# Mutations in a minibinder against an HTH merR-type domain-containing protein

The target was the HTH merR-type domain-containing protein from Oscillospiraceae.

Target sequence: MTIKELEQRLDLPRASIRYYEQEGLLHPGRGANNYRDYTEEDLCTLEKVKLLRQLHLEVDTIRRIQAGELSLKEALDRQLGELSADQTALERSFRVCRALRAEGESYDALDPRPGCRRPSCS

Starting binder sequence: QPFTPLERALVKENMKKPILKRSEKIKVHRKFFKKNPGISKKDRKKLRKFLKENFGFSEKELKKIMGQ

The two are predicted to dock like this:
């Protein structure tokens, strides 16, 4: 199949598919007129890449998984740790934002030091 | 064809997040050009063509990204 057909089936821009190829995640063959000829195996590979990218795995990490240098389980365990840390940071940001909004302080009165807000200090 | 160093830098910024909405892609590319004001007019023209061909941006979207 052509790059255009692959773009449409994956809902990915050509730049992304070219980047994955250049980073070694994909090795498409050449068709009769020296155009890249993507197979159903190439499509399946890119669907897996897209899924792992949606889970925030880096392209280099995915390449290592494909090479057998890192297991999928190990990669996902690490990613869960990172996502959990991000979730915690976001929850803290929500709490601080709500507290500041409730206090109604002007910008000039804003104290950036994190001190204990009455409901939390994290 | 491999990416030029400048094209690779541009694509890499977009690839830091896994799947971006189109408005987010526009913001990422706009920020790239703001952070890189020293890009020559010749290179900006090449990058405009690159963005159109490889990301499918419209003329209106390219104007938002590059101020053209």
């Amino acid at each position: 199949m052509t790059i255009k057909e692959l773009e449409q089936r994956l809902d990915l821009p050509r730049a992304s598919i070219r980047y994955y190829e250049q980073e070694g995640l994909l090795h498409p063959g050449r068709g009769a007129n020296n155009y890249r000829d993507y197979t159903e195996e190439d499509l399946c590979t890119l669907e897996k890449v897209k899924l792992l990218r949606q889970l925030h795995l880096e392209v280099d990490t995915i390449r290592r998984i494909q090479a057998g240098e890192l297991s999928l389980k190990e990669a996902l365990d690490r990613q869960l740790g990172e996502l959990s840390a991000d979730q915690t940071a976001l929850e803290r940001s929500f709490r601080v934002c709500r507290a500041l909004r409730a206090e109604g302080e002007s910008y000039d009165a804003l104290d950036p030091r994190p001190g204990c807000r009455r409901p939390s200090c994290s | 064809q491999p990416f030029t160093p400048l094209e690779r830098a541009l694509v890499k910024e977009n690839m830091k997040k896994p799947i971006l909405k189109r408005s987010e892609k526009i913001k990422v590319h706009r920020k790239f050009f703001k952070k890189n004001p020293g890009i020559s007019k010749k290179d900006r023209k090449k990058l405009r063509k690159f963005l159109k061909e490889n990301f499918g941006f419209s003329e209106k979207e390219l104007k938002k990204i590059m101020g053209q």

All structures and effects were computed predictions, and none was confirmed by experiment.

## p.Arg8Lys and p.Phe50Ile

The double mutant p.Arg8Lys and p.Phe50Ile was computed to be unfavorable relative to the starting design, which remained the current lead. Binder Arg8, in helix 1, had formed a salt bridge with target Glu23, while binder Phe50, in helix 3, had only grazed target Arg18. The mutant could not be placed reliably on the target. Lysine keeps the positive charge but has less reach than arginine, which may have mattered, although the effects of the two mutations could not be separated.

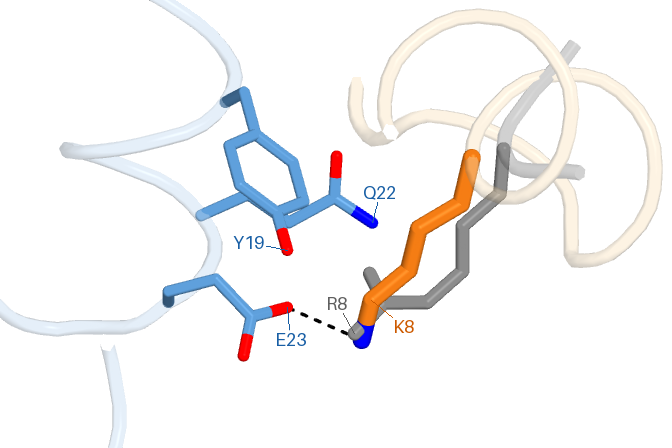
The p.Arg8Lys site, with the old side chain in gray, the new one in orange and target Tyr19, Gln22 and Glu23 in blue. Each close-up shows one of several predicted models, with close polar atoms joined by dashes; the discussion ignores those that don't recur across predictions.

## p.Gln1Glu

The mutation p.Gln1Glu was computed to be essentially neutral and was not retained. In the binder's N-terminal loop, both glutamine and glutamate hydrogen-bonded to target Arg18 through the backbone. The added negative charge produced no salt bridge, which probably explained why the side chain made so little difference.

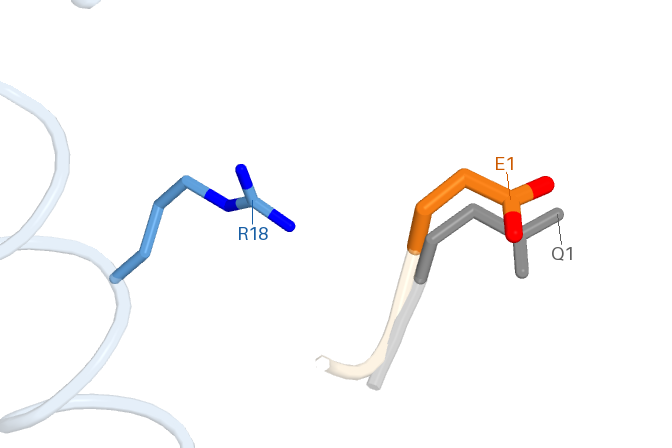
The p.Gln1Glu site with target Arg18.

## p.Arg8Tyr

Introducing p.Arg8Tyr was computed to be favorable, and this mutant became the current lead. The salt bridge from binder helix 1 to target Glu23 gave way to a hydrogen bond with the same residue, and the new ring packed against target Tyr19 and Gln22. Tyrosine offers both a polar tip and a broad aromatic face, a combination that appeared to suit this patch better than charge pairing alone.

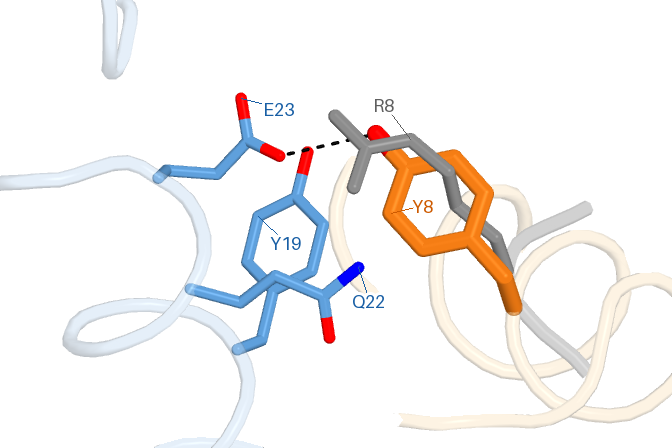
The p.Arg8Tyr site with target Tyr19, Gln22 and Glu23.

## p.Lys12Arg

The helix 1 mutation p.Lys12Arg was computed to be unfavorable, so the current lead kept its lysine. Both side chains were positively charged, and both made only marginal contact with target Tyr19. The contacts did not explain the decline.

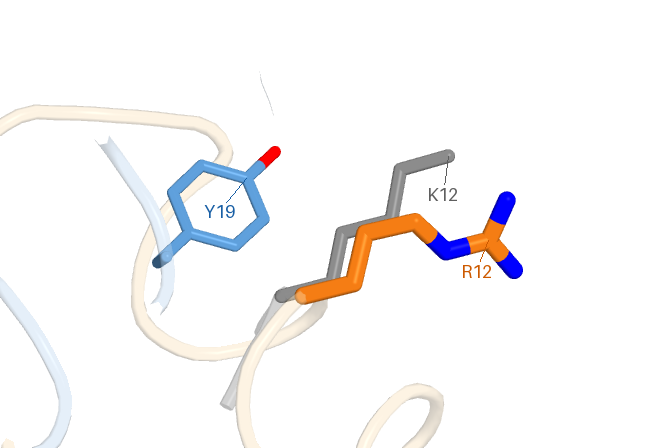
The p.Lys12Arg site with target Tyr19.

## p.Pro18Glu

The effect of p.Pro18Glu was computed to be strongly unfavorable, and the mutant was discarded. Binder Pro18, in the loop after helix 1, had rested against target His56 in the current lead. With glutamate there, no dependable binding arrangement was predicted. A longer, charged side chain may have been hard to accommodate where this loop approached the target.

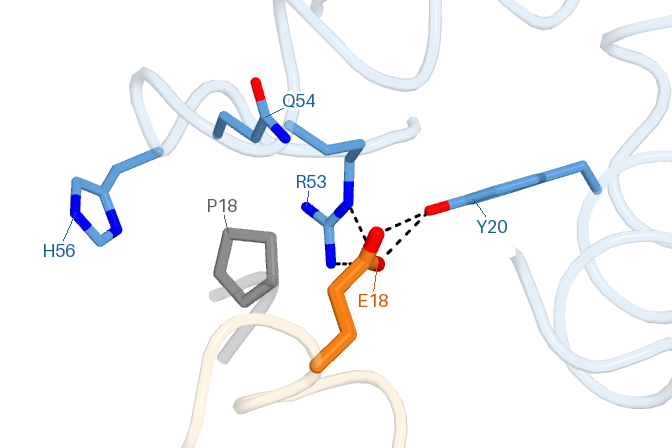
The p.Pro18Glu site with target Tyr20, Arg53, Gln54 and His56.

## p.Met15Val and p.Phe50Ile

Together, p.Met15Val and p.Phe50Ile were computed to be strongly unfavorable, leaving the current lead unchanged. Binder Met15, in helix 1, had packed against target Ser16, Tyr19 and Tyr20, with its backbone hydrogen-bonded to target Arg53. Binder Phe50 had merely brushed target Arg18. The mutant's position on the target was uncertain. Short, branched valine plausibly could not span the surface that methionine covered, but the helix 3 mutation may also have contributed.

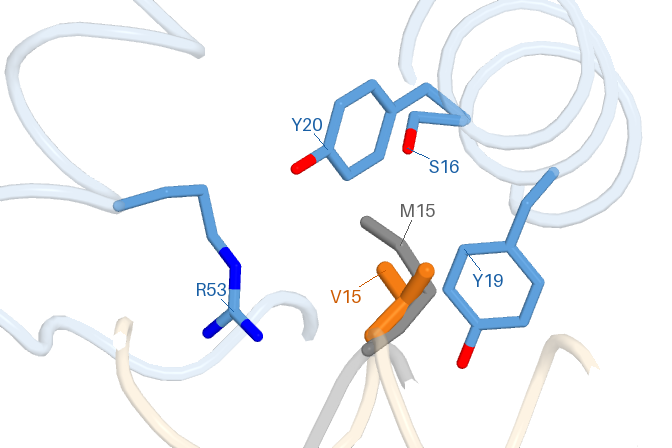
The p.Met15Val site with target Ser16, Tyr19, Tyr20 and Arg53.

## p.Asn14Val and p.Met15Pro

The adjacent mutations p.Asn14Val and p.Met15Pro were computed to be highly unfavorable and were dropped. Binder Asn14 had made no consistent target contact, whereas Met15 had engaged target Ser16, Tyr19, Tyr20 and Arg53. No reliable complex emerged for the mutant. Proline lacks both methionine's reach and the backbone amide hydrogen that sustains a helix, so it may have removed packing and distorted helix 1, though it was not tested alone.

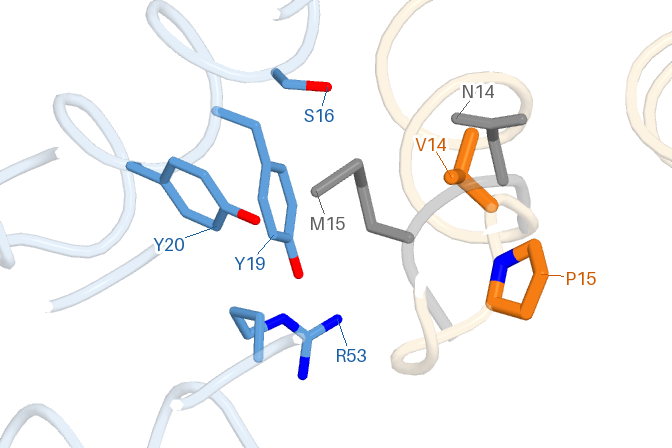
The p.Asn14Val and p.Met15Pro mutant overlaid on the earlier design's pose, with target Ser16, Tyr19, Tyr20 and Arg53.

## p.Phe3Asn and p.Lys25Ser

Combining p.Phe3Asn with p.Lys25Ser was computed to be strongly unfavorable, and neither was kept. Binder Phe3, in the N-terminal loop, had lain against target Arg18 and Tyr19, while binder Lys25, in helix 2, had scarcely reached target Pro13. The mutant had no well-defined placement. Exchanging an aromatic ring for a small polar amide was a likely cause, but a role for the serine could not be excluded.

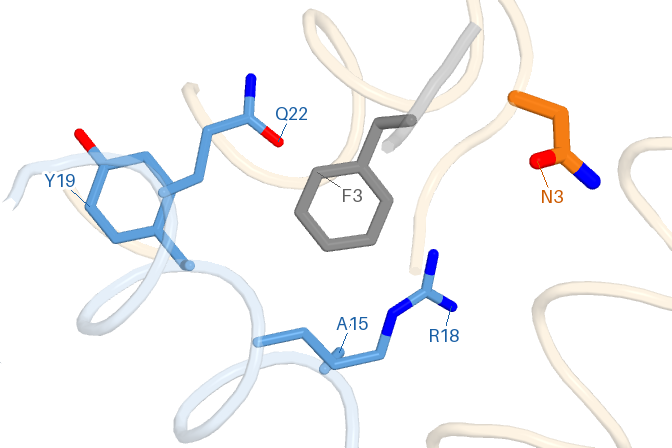
The p.Phe3Asn site overlaid on the earlier design's pose, with target Ala15, Arg18, Tyr19 and Gln22.

## p.Lys17Tyr and p.Pro18Gly

The pair p.Lys17Tyr and p.Pro18Gly was computed to be favorable, and both joined p.Arg8Tyr in the current lead. At the end of binder helix 1, Lys17 had made no persistent target contact, whereas Tyr17 lightly touched target Arg53 and His56. In the adjoining loop, binder Gly18 gave up proline's packing against target His56 and only grazed Arg53. These faint contacts did not readily explain the gain. Small, flexible glycine may have let the loop settle more comfortably, but neither mutation could be credited alone.

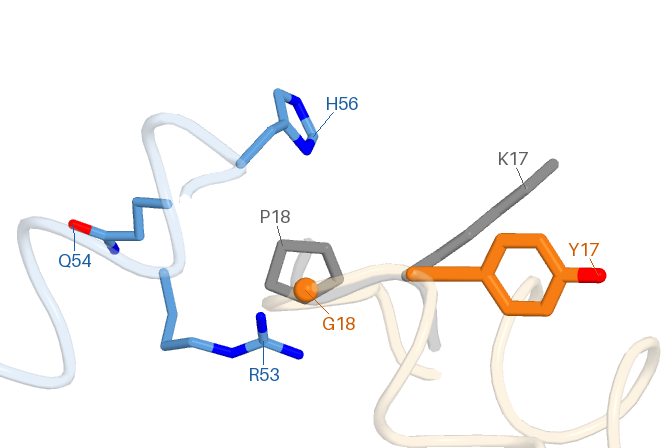
The p.Lys17Tyr and p.Pro18Gly sites with target Arg53, Gln54 and His56.

## p.Lys12Arg and p.Lys16Glu

The mutant carrying p.Lys12Arg and p.Lys16Glu, both in helix 1, was computed to be unfavorable and was set aside. Before and after, binder position 12 only brushed target Tyr19, and binder position 16 only brushed target Arg53. The charge reversal thus created no salt bridge with that arginine, and the contacts left the decline unexplained.

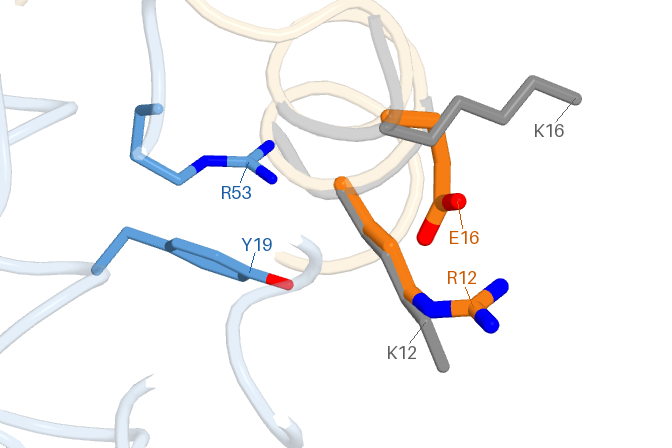
The p.Lys12Arg and p.Lys16Glu sites with target Tyr19 and Arg53.

## p.Pro2Glu and p.Phe3Trp

In the N-terminal loop, p.Pro2Glu with p.Phe3Trp was computed to be unfavorable, and the current lead stood. Binder Glu2 lost proline's light contact with target Arg18 and Gln22. Binder Trp3 preserved the packing against target Arg18 and Tyr19 and extended it to Ala15. However, binder Asn54, in helix 3, lost its own packing against target Ala15 and its hydrogen bond to Arg18. The larger ring may have competed with Asn54 for the same surface, although removing the proline could also have shifted the loop.

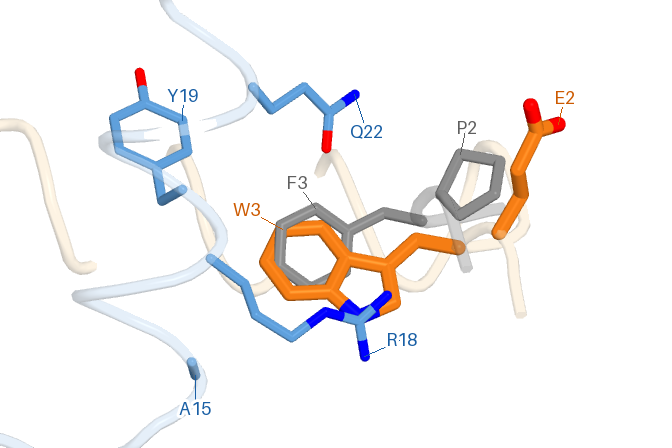
The p.Pro2Glu and p.Phe3Trp sites with target Ala15, Arg18, Tyr19 and Gln22.

## p.Phe3Ile and p.Met15Phe

The combination of p.Phe3Ile and p.Met15Phe was computed to be highly unfavorable and was not carried forward. Binder Phe3 had covered target Arg18 and Tyr19, and binder Met15 had fitted against target Ser16, Tyr19 and Tyr20. The mutant could not be positioned with confidence. Both replacements were hydrophobic, which suggested that shape mattered at one or both sites: isoleucine lacks a flat ring, and phenylalanine cannot flex as methionine does.

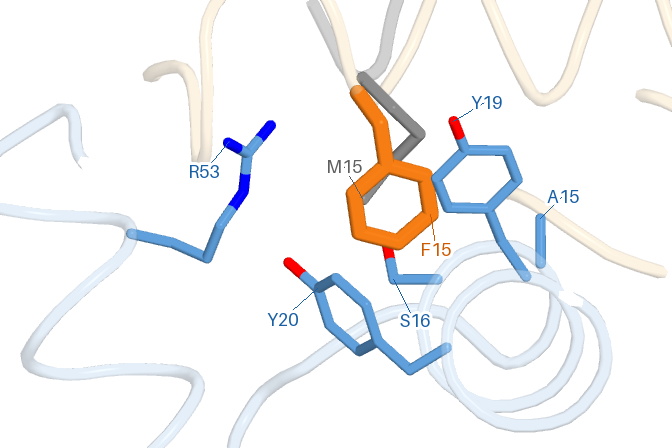
The p.Met15Phe site overlaid on the earlier design's pose, with target Ala15, Ser16, Tyr19, Tyr20 and Arg53.

## p.Phe55Tyr

The helix 3 mutation p.Phe55Tyr was computed to be favorable and entered the current lead. Binder Tyr55 packed against target Pro13 and Ala15 just as phenylalanine had, keeping an aromatic ring on these small nonpolar residues. The added hydroxyl showed no hydrogen bond to the target, so the contacts did not account for the improvement.

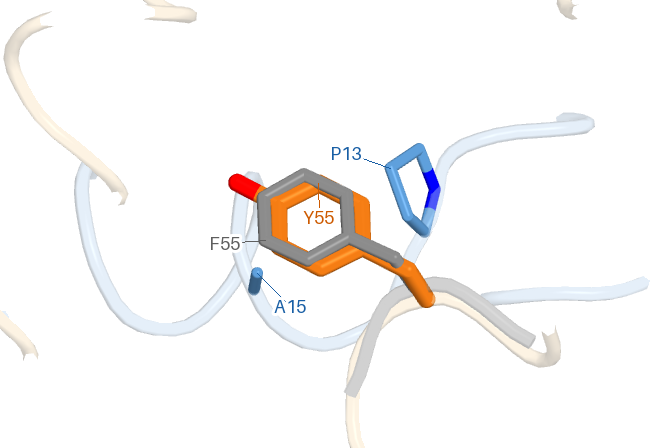
The p.Phe55Tyr site with target Pro13 and Ala15.

## p.Met15Tyr and p.Lys16Arg

Pairing p.Met15Tyr with p.Lys16Arg was computed to be strongly unfavorable, and both were rejected. In binder helix 1, Met15 had packed against target Ser16, Tyr19 and Tyr20 and made a backbone hydrogen bond to Arg53, which binder Lys16 had only grazed. No trustworthy arrangement was predicted for the mutant. As with the valine, proline and phenylalanine mutants, loss of methionine's slender, adaptable side chain was the likeliest cause, although each carried a second mutation.

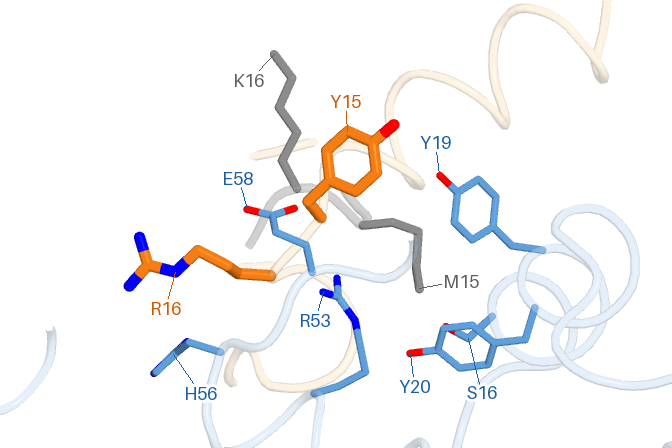
The p.Met15Tyr and p.Lys16Arg mutant overlaid on the earlier design's pose, with target Ser16, Tyr19, Tyr20, Arg53, His56 and Glu58.

## p.Asn14Val and p.Lys25Met

The double mutant p.Asn14Val and p.Lys25Met was computed to be favorable and became the current lead. Binder position 14, in helix 1, still made no consistent target contact. In helix 2, binder Met25 packed against target Pro13, which lysine had hardly reached. An uncharged, hydrophobic side chain plausibly suited the proline ring better, though an indirect benefit from valine remained possible. Valine's presence here also pointed to proline as the main liability in the earlier p.Asn14Val and p.Met15Pro mutant.

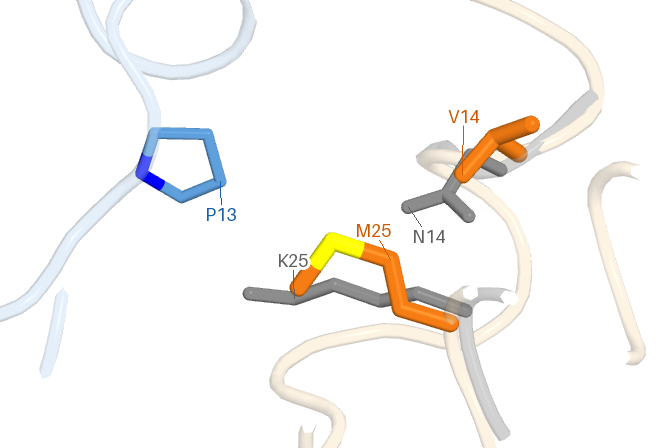
The p.Asn14Val and p.Lys25Met sites with target Pro13.

## p.Phe3His and p.Gly18Trp

The loop mutations p.Phe3His and p.Gly18Trp were computed to be strongly unfavorable and were not adopted. Binder Phe3 had packed against target Arg18 and Tyr19 and made a backbone hydrogen bond to Gln22. Histidine kept the Arg18 packing and hydrogen-bonded to Gln22, but lost Tyr19. Where glycine had only brushed target Arg53, binder Trp18 packed against target Arg53 and His56 and hydrogen-bonded to the His56 backbone. Binder Tyr17 also gained a backbone hydrogen bond to target Arg53. Lost aromatic packing at position 3, strain from a bulky residue at position 18, or both may have outweighed these additions.

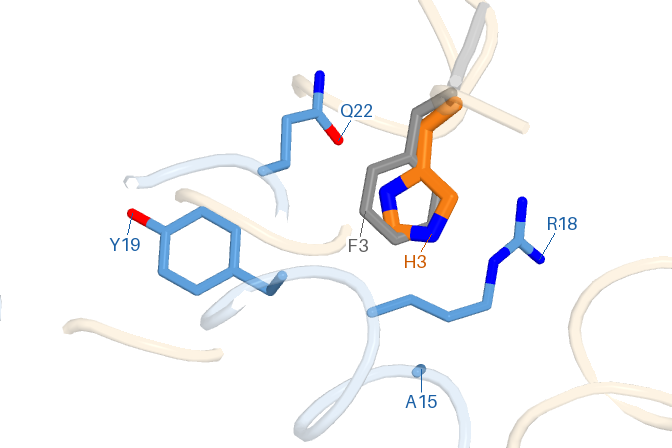
The p.Phe3His site with target Ala15, Arg18, Tyr19 and Gln22.

## p.Lys12Arg in the updated lead

Applied to the current lead, p.Lys12Arg was computed to be about neutral and was not retained. Binder Lys12 by now packed against target Tyr19, and arginine did the same, presumably because both offer a long aliphatic stem. The same mutation had been unfavorable earlier, suggesting that its effect depended on the surrounding sequence.

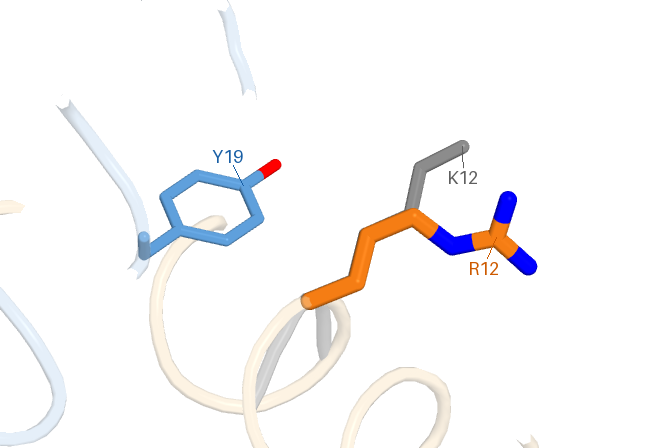
The p.Lys12Arg site in the updated lead, with target Tyr19.

## Final design and predicted preferences

The best design combined p.Arg8Tyr, p.Asn14Val, p.Lys17Tyr, p.Pro18Gly, p.Lys25Met and p.Phe55Tyr. It was computed to be far more favorable than the starting design, and its interface was predicted with confidence.

Final binder sequence: QPFTPLEYALVKEVMKYGILKRSEMIKVHRKFFKKNPGISKKDRKKLRKFLKENYGFSEKELKKIMGQ

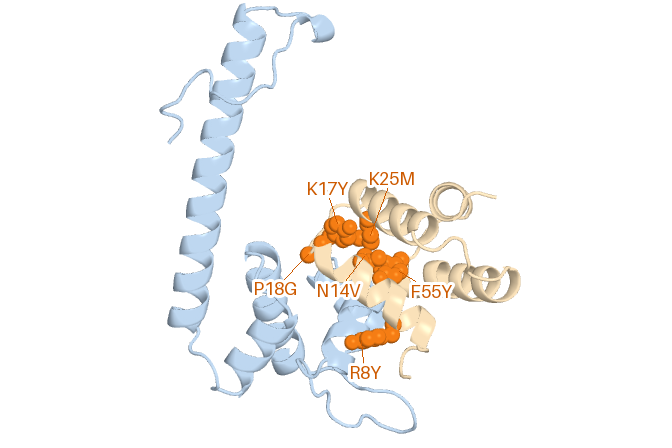
The whole final complex, with the target in pale blue, the binder in pale orange and side chains that differ from the start as orange spheres.

The predictions favored a binder that surrounded target Tyr19 with aromatic and aliphatic surface, supplied by Phe3, Tyr8, Val11, Lys12 and Met15. Within this cluster, the preferred side chains were flexible methionine at position 15, phenylalanine at position 3 and, at position 8, a tyrosine able both to pack and to hydrogen-bond with target Glu23. Nearby, they favored hydrophobic cover for target Pro13 from binder Met25 and Tyr55, with the tyrosine also reaching target Ala15. Binder Asn54 provided polar anchoring through backbone hydrogen bonds with target Arg14 and Ala15 and a hydrogen bond to Arg18. Binder Ile19 laid a nonpolar side chain against target Lys50, Arg53 and Gln54, and the preceding binder residues Tyr17 and Gly18 were favored as a pair.

The predictions argued against glutamate at binder position 18 and showed no benefit from arginine at position 12. On the less certain evidence of double mutants, they also disfavored replacing binder Met15 or Phe3, and placing tryptophan at position 18 or isoleucine at position 50. Bulkier side chains that added contacts brought no predicted benefit in mutants that also lost existing ones.